Scientist: The target is GutM, a transcriptional regulator from Eubacteriales. The site in question is mostly strands and loops.

Target sequence: MNSALMFGICLAAALFLQTWGSLVQYRRVTRDYQEIRKRNAVVSVGKSTYRGMNRTAVLGFNSSGILNEAYILSGITVFAKLKPLSGHDGEHYSAVKDYYSKDKRMACVVQAVRYMEGSYD

Starting nanobody: QVQLVESGGGLVQAGGSLRLSCAASGYPFSSLDMGWYRQAPGKERELVAGISSSGSYTYYADSVKGRFTISRDNAKNTVYLQMNSLKPEDTAVYYCAADAADGPPGPYWGQGTQVTVSS

The predicted pose of the binder on its target:
Amino acid sequence: MNSALMFGICLAAALFLQTWGSLVQYRRVTRDYQEIRKRNAVVSVGKSTYRGMNRTAVLGFNSSGILNEAYILSGITVFAKLKPLSGHDGEHYSAVKDYYSKDKRMACVVQAVRYMEGSYD
Amino acid sequence: QVQLVESGGGLVQAGGSLRLSCAASGYPFSSLDMGWYRQAPGKERELVAGISSSGSYTYYADSVKGRFTISRDNAKNTVYLQMNSLKPEDTAVYYCAADAADGPPGPYWGQGTQVTVSS
Repeated sequence: MNSALMFGICLAAALFLQTWGSLVQYRRVTRDYQEIRKRNAVVSVGKSTYRGMNRTAVLGFNSSGILNEAYILSGITVFAKLKPLSGHDGEHYSAVKDYYSKDKRMACVVQAVRYMEGSYD
Repeated sequence: QVQLVESGGGLVQAGGSLRLSCAASGYPFSSLDMGWYRQAPGKERELVAGISSSGSYTYYADSVKGRFTISRDNAKNTVYLQMNSLKPEDTAVYYCAADAADGPPGPYWGQGTQVTVSS
């Protein structure tokens, strides 16, 4: 196998692995999100920017506005995962908003609450 | 928590090379996904290269493919970015980032190191 052919094979393999890894990560995040949607009466997605990076929060509530579960899409961009944000299970959405109201890192959580809070008035 | 210290930035002429280093501490290094981001003035921070905790997956932005190589040395708790064939467009502050699988939402950031490529 000559040197040019060997180089081409190695390059193609490297490009394939990068694409495949990105697809696996996308499918995992999408699957996790769909499971969250099945478990909750209301799911809200909030987005914000912190230090030049987009951040995304996914919050699941029951029909009374009580938080069941919360997640932050977190990690090195193409490796990012929905990570649980703990400590607020069973809290009303207003308490969750108040807790994070001055935390610029978690502005996405506040935005998620704002998108859904009008539904409960 | 995860602490990151970048080094290796500086001024270099176009066509030249630099190697950035990022030493990590405060968490088992073999469990960290690592990446290099950059931010030019007036632009959003962008992922340049990433390497999974296992080392099995790497990522490169299209603008750096074939010129930059990310690697990790678990014995030294260090991730590297080898930057070859540098262009003025590569001028930016380069940030090391880490994500701990069982840690709080991340990523964790270093303070950044300036890379300046003169024409």

Colleague: Numbering is sequential along each chain, and every substitution is the nanobody's. The structures and binding outcomes are predictions, with no measurements behind them. Each candidate is compared with its parent, the best design so far.

Scientist: The starting design has no dependable pose. Does binding rise with isoleucine in place of Thr58 in CDR2 and aspartate in place of Gly103 in CDR3?

Colleague: Yes, predicted binding rises sharply, making this the parent. Ile58 has no steady contact, while Asp103's backbone hydrogen-bonds to target Lys83. Aspartate may steady the loop, though either substitution could be responsible.

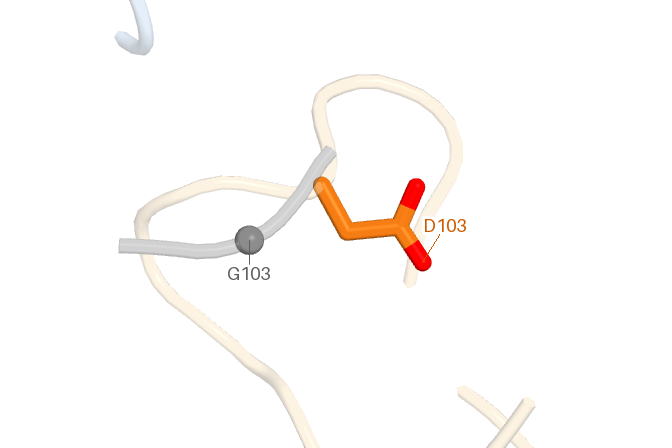
Aspartate in place of Gly103, with no target residue close enough to draw; close-ups show old side chains gray, new ones orange and target residues blue. The close-ups each come from a single predicted structure, whose polar contacts are dashed; a bond that most other predictions lack is treated as absent in the text.

Scientist: Asp33 in CDR1 meets target Phe79 and salt-bridges target Lys81; Gly106 grazes target Arg55, Ser74 and Lys83. Do glutamate in place of Asp33 and alanine in place of Gly106 weaken or strengthen the grip?

Colleague: They greatly weaken the predicted grip, leaving no reliable pose. Both add bulk, perhaps where room is short.

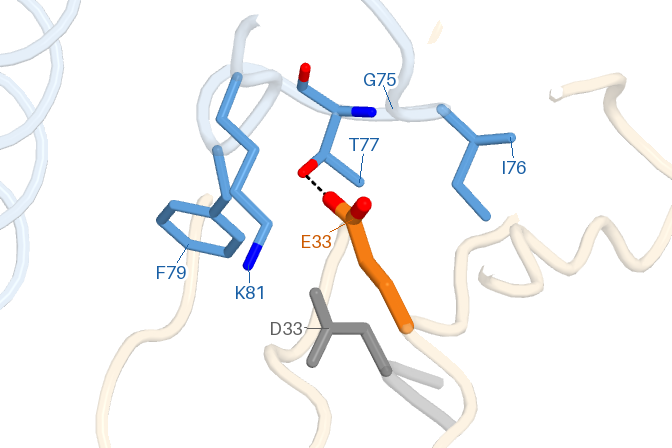
Glutamate in place of Asp33, near target Phe79 and Lys81.

Scientist: Tyr57 rests against target Phe79, and our Asp103 bonds to target Lys83. What follows from threonine in place of each?

Colleague: Much reduced binding is predicted, with no settled pose. Lost aromatic contact or an altered CDR3 could explain it.

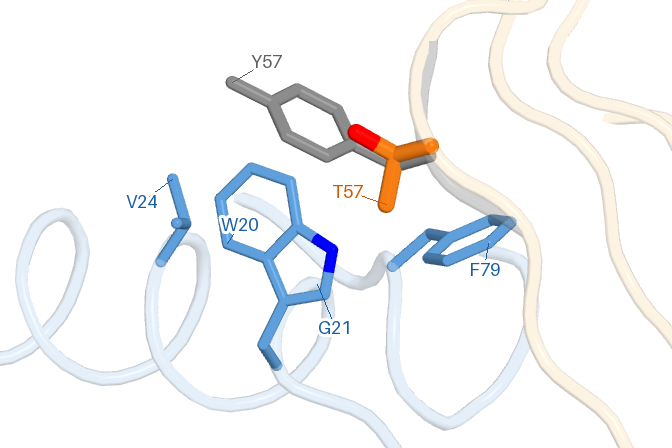
Threonine in place of Tyr57, overlaid on the parent's pose near target Trp20 and Phe79.

Scientist: Would you expect leucine in place of Asp33 and glycine in place of Asp103 to help? The aspartates contact target Lys81 and Lys83, respectively.

Colleague: No, they should badly hinder engagement, and the pose becomes uncertain. Removing negative charge near lysines may be costly.

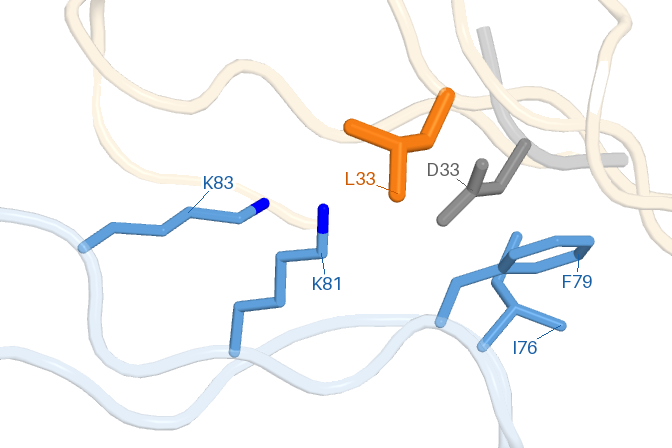
Leucine in place of Asp33, near target Ile76, Phe79 and Lys81.

Scientist: Pro105 touches target Arg105 and Met106, its backbone bonding to target Arg55. Does tyrosine in place of Pro105, with leucine in place of the salt-bridging Asp33, strengthen binding?

Colleague: Yes, predicted binding strengthens, giving a new parent. Leu33 nestles against target Ile76 and Phe79, Tyr105 lies against target Arg105 and Met106, and our Pro104 takes over the Arg55 bond. Leucine is tolerable here, so Gly103 may have caused the previous loss, unless tyrosine is compensating.

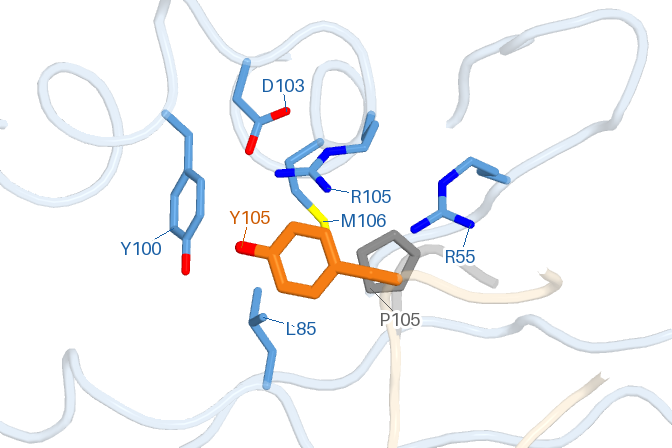
Tyrosine in place of Pro105, near target Arg55, Arg105 and Met106.

Scientist: Asp99 touches target Gly75 and Ile76 and salt-bridges target Lys83; Ala101 skims target Lys81 and Lys83. Does binding rise with threonine in place of Asp99 and glutamate in place of Ala101?

Colleague: No, predicted binding falls steeply. Glu101 pairs with target Lys81, but Thr99 offers Lys83 only a hydrogen bond, and framework Tyr37 loses contact with target Ile76 and Thr77. The new salt bridge apparently cannot cover those losses.

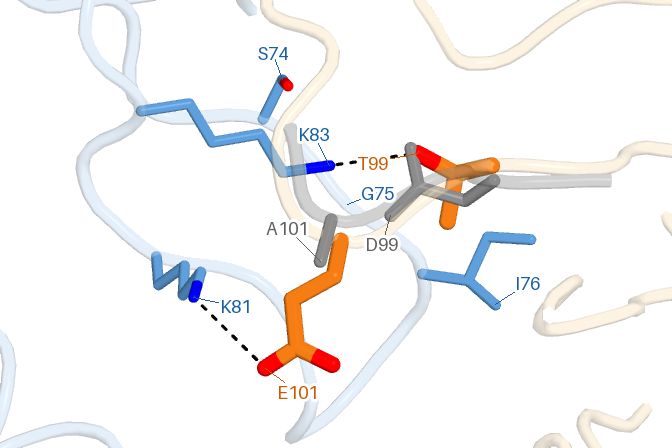
Threonine in place of Asp99 and glutamate in place of Ala101, near target Lys81 and Lys83.

Scientist: Leu33 contacts target Ile76 and Phe79, which our Ile51 only brushes. How do aspartate in place of Leu33 and valine in place of Ile51 affect the grip?

Colleague: They strengthen the predicted grip, and both carry forward. Asp33 regains its salt bridge to target Lys81, while Val51 stays marginal. Our Tyr105 now hydrogen-bonds to target Asp103, and Gly106's backbone to target Ser74. These polar links plausibly explain the gain.

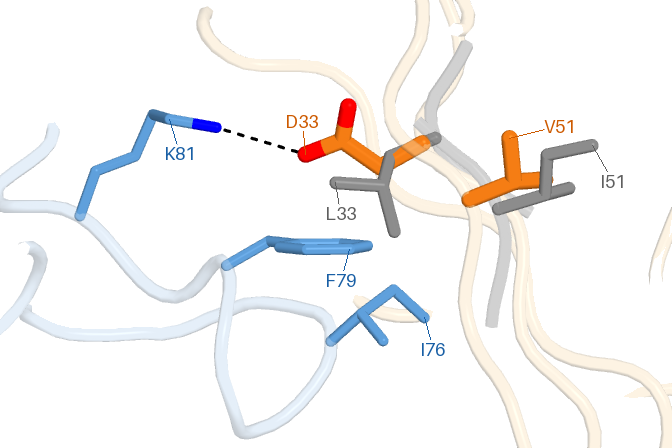
Aspartate in place of Leu33 and valine in place of Ile51, near target Ile76, Phe79 and Lys81.

Scientist: Gly35 grazes target Ile76. Pro104 sits against target Ile72 and Leu85, its backbone bonding to target Ser74. What is the consequence of leucine in place of each?

Colleague: Sharply reduced predicted binding, without a credible pose. Leucine may crowd position 35, or CDR3 may need proline's rigidity.

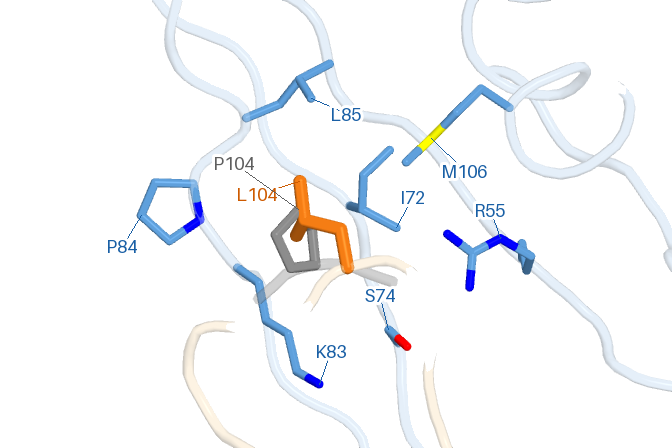
Leucine in place of Pro104, near target Ile72, Ser74 and Leu85.

Scientist: Asp99 pairs with target Lys83, and Gly106's backbone bonds to target Arg55 and Ser74. Should proline in place of Asp99 and asparagine in place of Gly106 help?

Colleague: No, they should hinder engagement severely, and no clear pose emerges. Proline removes the charge, and asparagine may resist a backbone shape that glycine permits.

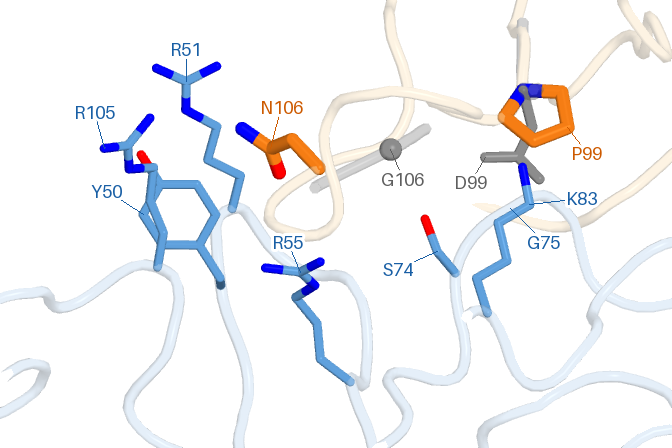
Proline in place of Asp99 and asparagine in place of Gly106, near target Arg55, Ser74 and Lys83.

Scientist: Ser52 hardly reaches target Phe79. Does alanine in place of Ser52, with glycine in place of Asp99, the partner of target Lys83, strengthen binding?

Colleague: No, predicted binding gets weaker. Ala52 settles against Phe79, but Gly99 only brushes target Ile76. The salt bridges to target Lys81 and Lys83 both vanish, probably outweighing the added contact.

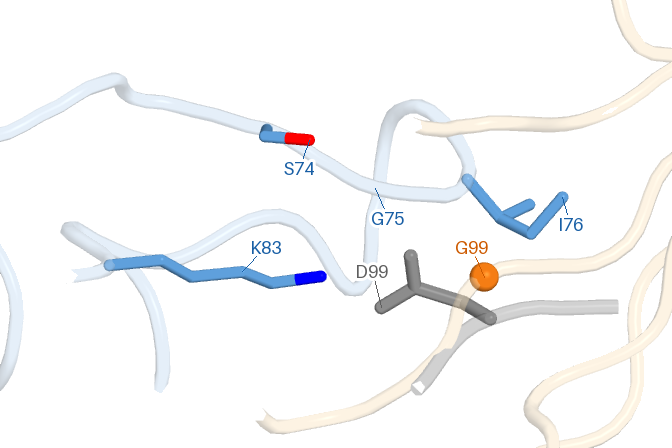
Glycine in place of Asp99, near target Ile76 and Lys83.

Scientist: Tyr105 engages target Arg55, Asp103, Arg105 and Met106; Pro107 touches target Gly75. Does binding rise with serine in place of Tyr105 and alanine in place of Pro107?

Colleague: No, predicted binding falls a long way. Ser105 scarcely reaches the target, Ala107 meets target Met53, and Gly106 loses its backbone bonds between them. The loop seems to slip out of position.

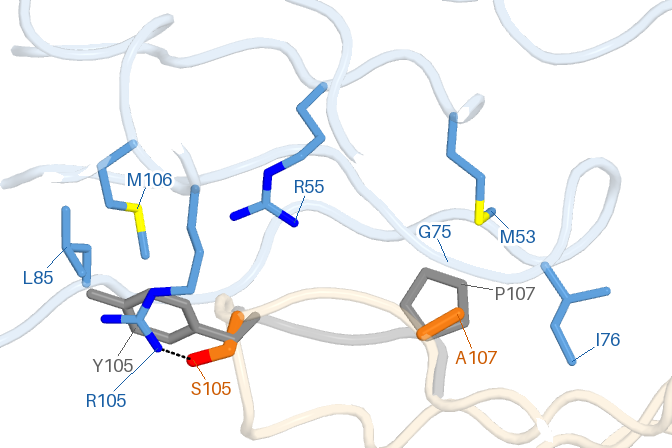
Serine in place of Tyr105 and alanine in place of Pro107, near target Met53, Arg105 and Met106.

Scientist: Our Asp103 bonds through its backbone to target Lys83, as Gly106 does to target Arg55 and Ser74. Do glutamate in place of Asp103 and arginine in place of Gly106 tighten or loosen the grip?

Colleague: The predicted grip loosens greatly, with no trustworthy pose. Arginine brings bulk and positive charge toward a positive patch, though glutamate's extra length may also matter.

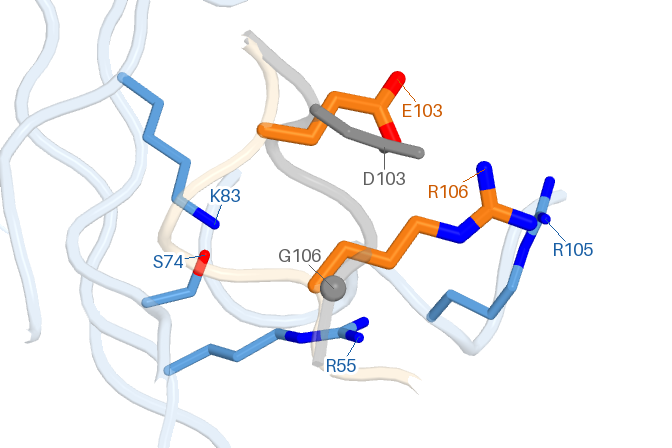
Arginine in place of Gly106 and glutamate in place of Asp103, overlaid on the parent's pose near target Arg55 and Lys83.

Scientist: Ala100's backbone bonds to target Lys83, and Tyr105 bonds to target Arg55 and Asp103. Summarise the effect of isoleucine in place of Ala100 and leucine in place of Tyr105.

Colleague: Reduced predicted binding. Ile100 keeps its bond, and Leu105 still touches target Arg105 and Met106. Tyrosine's hydrogen bonds and Asp33's salt bridge disappear, which new contacts from framework Arg45 apparently cannot offset.

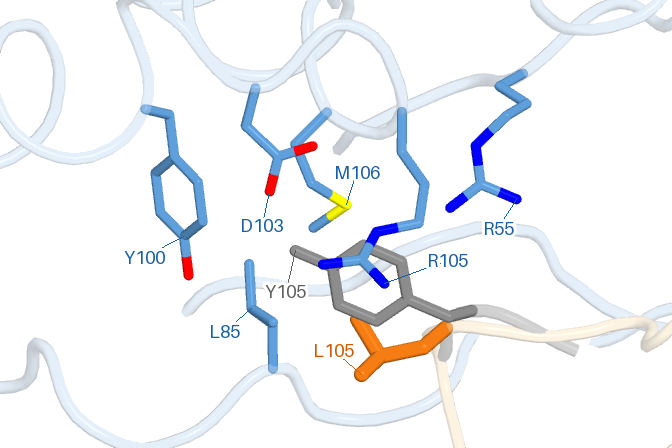
Leucine in place of Tyr105, near target Asp103, Arg105 and Met106.

Scientist: Met34 skims target Ile76 and Phe79. Would lysine in place of Met34 help, with methionine in place of Tyr105, the partner of target Asp103?

Colleague: No, they should hinder engagement. Lys34 remains peripheral, and Met105 contacts target Arg105 and Met106 without tyrosine's hydrogen bonds. Hydrophobic contact alone seems insufficient, though lysine could also disturb the nanobody's core.

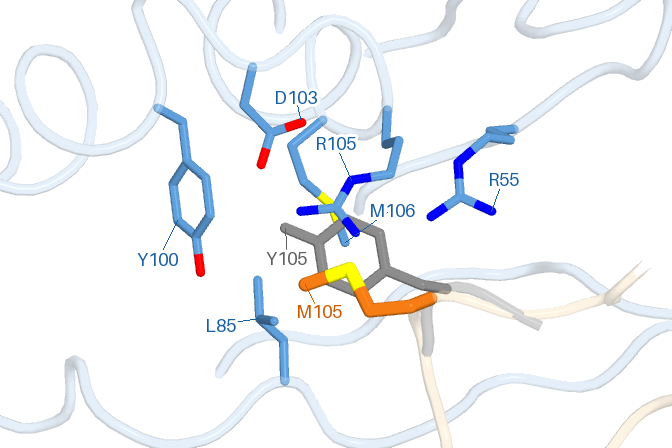
Methionine in place of Tyr105, near target Asp103, Arg105 and Met106.

Scientist: Gly50 grazes target Phe79, and Pro104 contacts target Ile72, Ser74 and Leu85. Do leucine in place of Gly50 and valine in place of Pro104 strengthen binding?

Colleague: No, predicted binding gets much weaker. Leu50 reaches target Ile76 and Phe79, and Val104's backbone bonds to target Arg55 instead of Ser74. Our Asp33 loses its salt bridge and Tyr37 its bonds to target Thr77, suggesting the added bulk displaces that face.

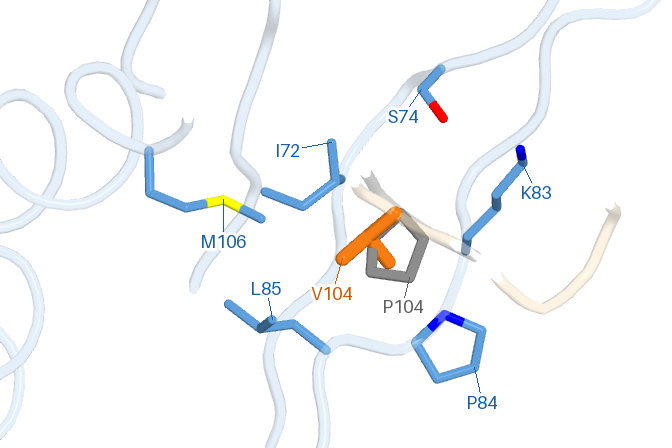
Valine in place of Pro104, near target Ile72, Lys83 and Met106.

Scientist: Tyr59 leans on target Val78, and Tyr105 on target Arg105 and Met106. Does binding rise with phenylalanine in place of Tyr59 and serine in place of Tyr105?

Colleague: No, predicted binding falls. Phe59 keeps Val78 and adds target Gln18, but Ser105 makes only a backbone bond to target Arg105. Asp33's salt bridge goes, and our Arg45 nears the like-charged target Arg51. Losing the ring at 105 probably contributes.

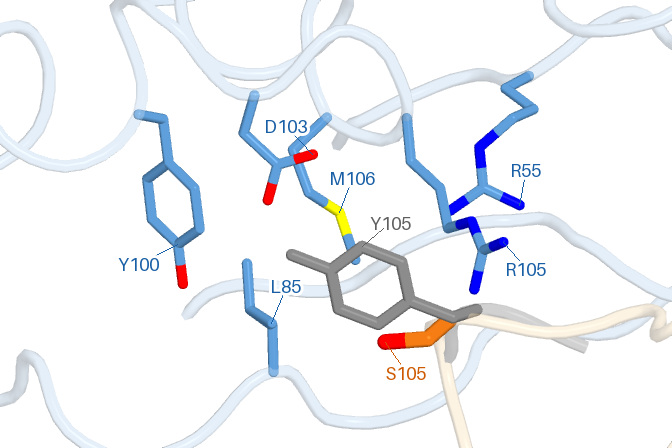
Serine in place of Tyr105, near target Asp103, Arg105 and Met106.

Scientist: Gly35 brushes target Ile76, and Pro104 bonds to target Ser74. What do valine in place of Gly35 and threonine in place of Pro104 do to the grip?

Colleague: They weaken the predicted grip greatly. Val35 touches target Ile76 and Phe79, and Thr104's backbone switches to target Arg55. Our Tyr37 again loses target Thr77, so crowding or a reshaped CDR3 could be responsible.

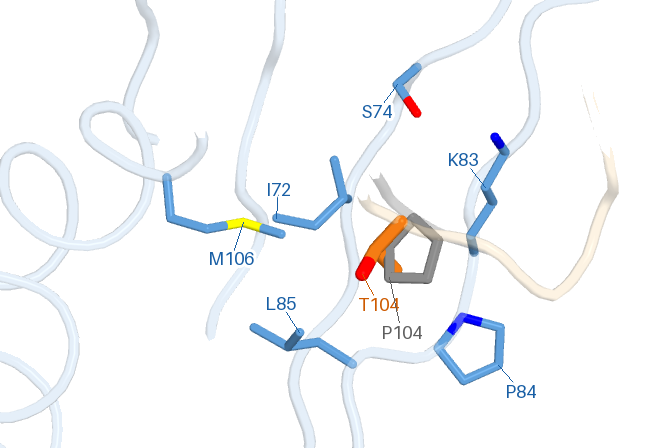
Threonine in place of Pro104, near target Ile72, Lys83 and Leu85.

Scientist: Ser52 grazes target Phe79, and Tyr57 rests against it. What follows from aspartate in place of Ser52 and asparagine in place of Tyr57?

Colleague: Essentially unaltered predicted binding, so the parent stays. Both new residues contact Phe79, suggesting that position 57 needs no ring, at least alongside Asp52.

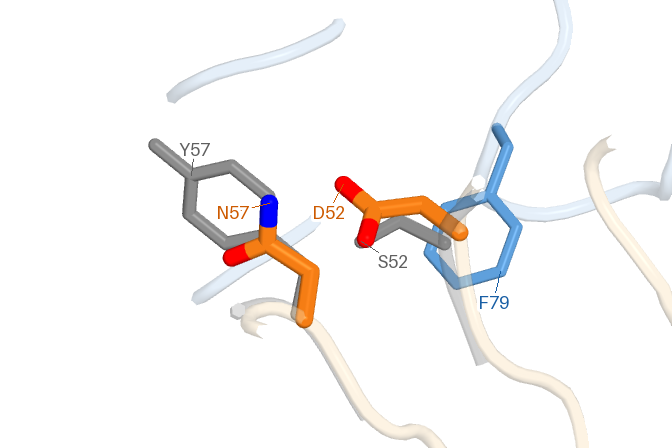
Asparagine in place of Tyr57 and aspartate in place of Ser52, near target Phe79.

Scientist: Our Asp103 bonds to target Lys83, and Tyr105 to target Arg55 and Asp103. Would you expect isoleucine in place of Asp103 and phenylalanine in place of Tyr105 to help?

Colleague: No, they should hinder engagement badly. Ile103 keeps the backbone bond, and Phe105 still meets target Arg105 and Met106. Tyrosine's hydrogen bonds disappear, as do Tyr37's to target Thr77. The missing hydroxyl or the missing charge could be the cause.

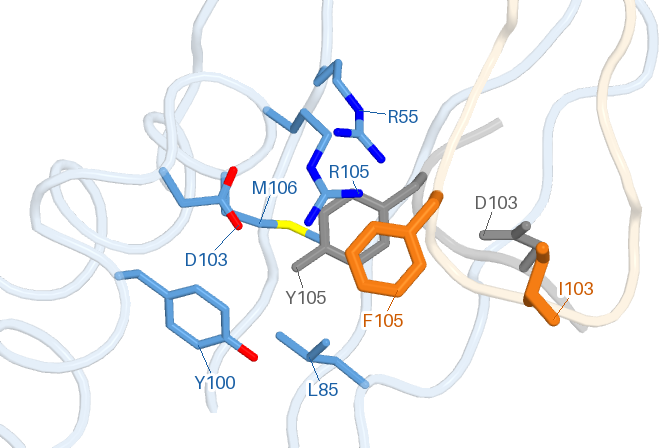
Phenylalanine in place of Tyr105 and isoleucine in place of Asp103, near target Asp103, Arg105 and Met106.

Scientist: Which design comes out best?

Colleague: The one carrying Val51, Ile58, Asp103 and Tyr105, with Asp33 restored. Its modelled interface is confident, and its predicted binding far exceeds the start's.

Final nanobody: QVQLVESGGGLVQAGGSLRLSCAASGYPFSSLDMGWYRQAPGKERELVAGVSSSGSYIYYADSVKGRFTISRDNAKNTVYLQMNSLKPEDTAVYYCAADAADDPYGPYWGQGTQVTVSS

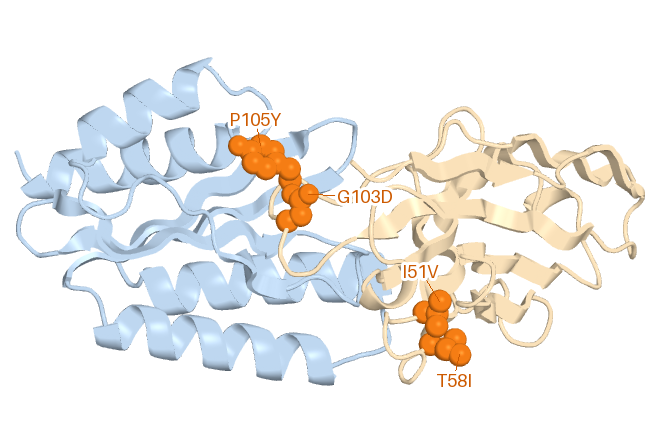
The final complex, target pale blue and nanobody pale orange, with side chains that differ from the start as orange spheres.

Scientist: What does this target want from a binder?

Colleague: The predictions favor aspartates at binder positions 33 and 99, pairing with target Lys81 and Lys83. Binder Tyr37, Leu47, Tyr57 and Tyr59 cover the largely hydrophobic target stretch from Ile76 to Phe79, with Tyr37 bonding to Thr77. In CDR3 they favor Asp103, Pro104 and Gly106, whose backbones bond to target Lys83, Ser74 and Arg55. Position 105 suits tyrosine, which combines a ring against target Arg105 and Met106 with a hydroxyl for target Asp103.

They argue against bulk at binder positions 35, 50 and 106, and against contacts gained at the expense of Tyr37's hydrogen bonds. Since substitutions come in pairs, each single-position preference remains an inference.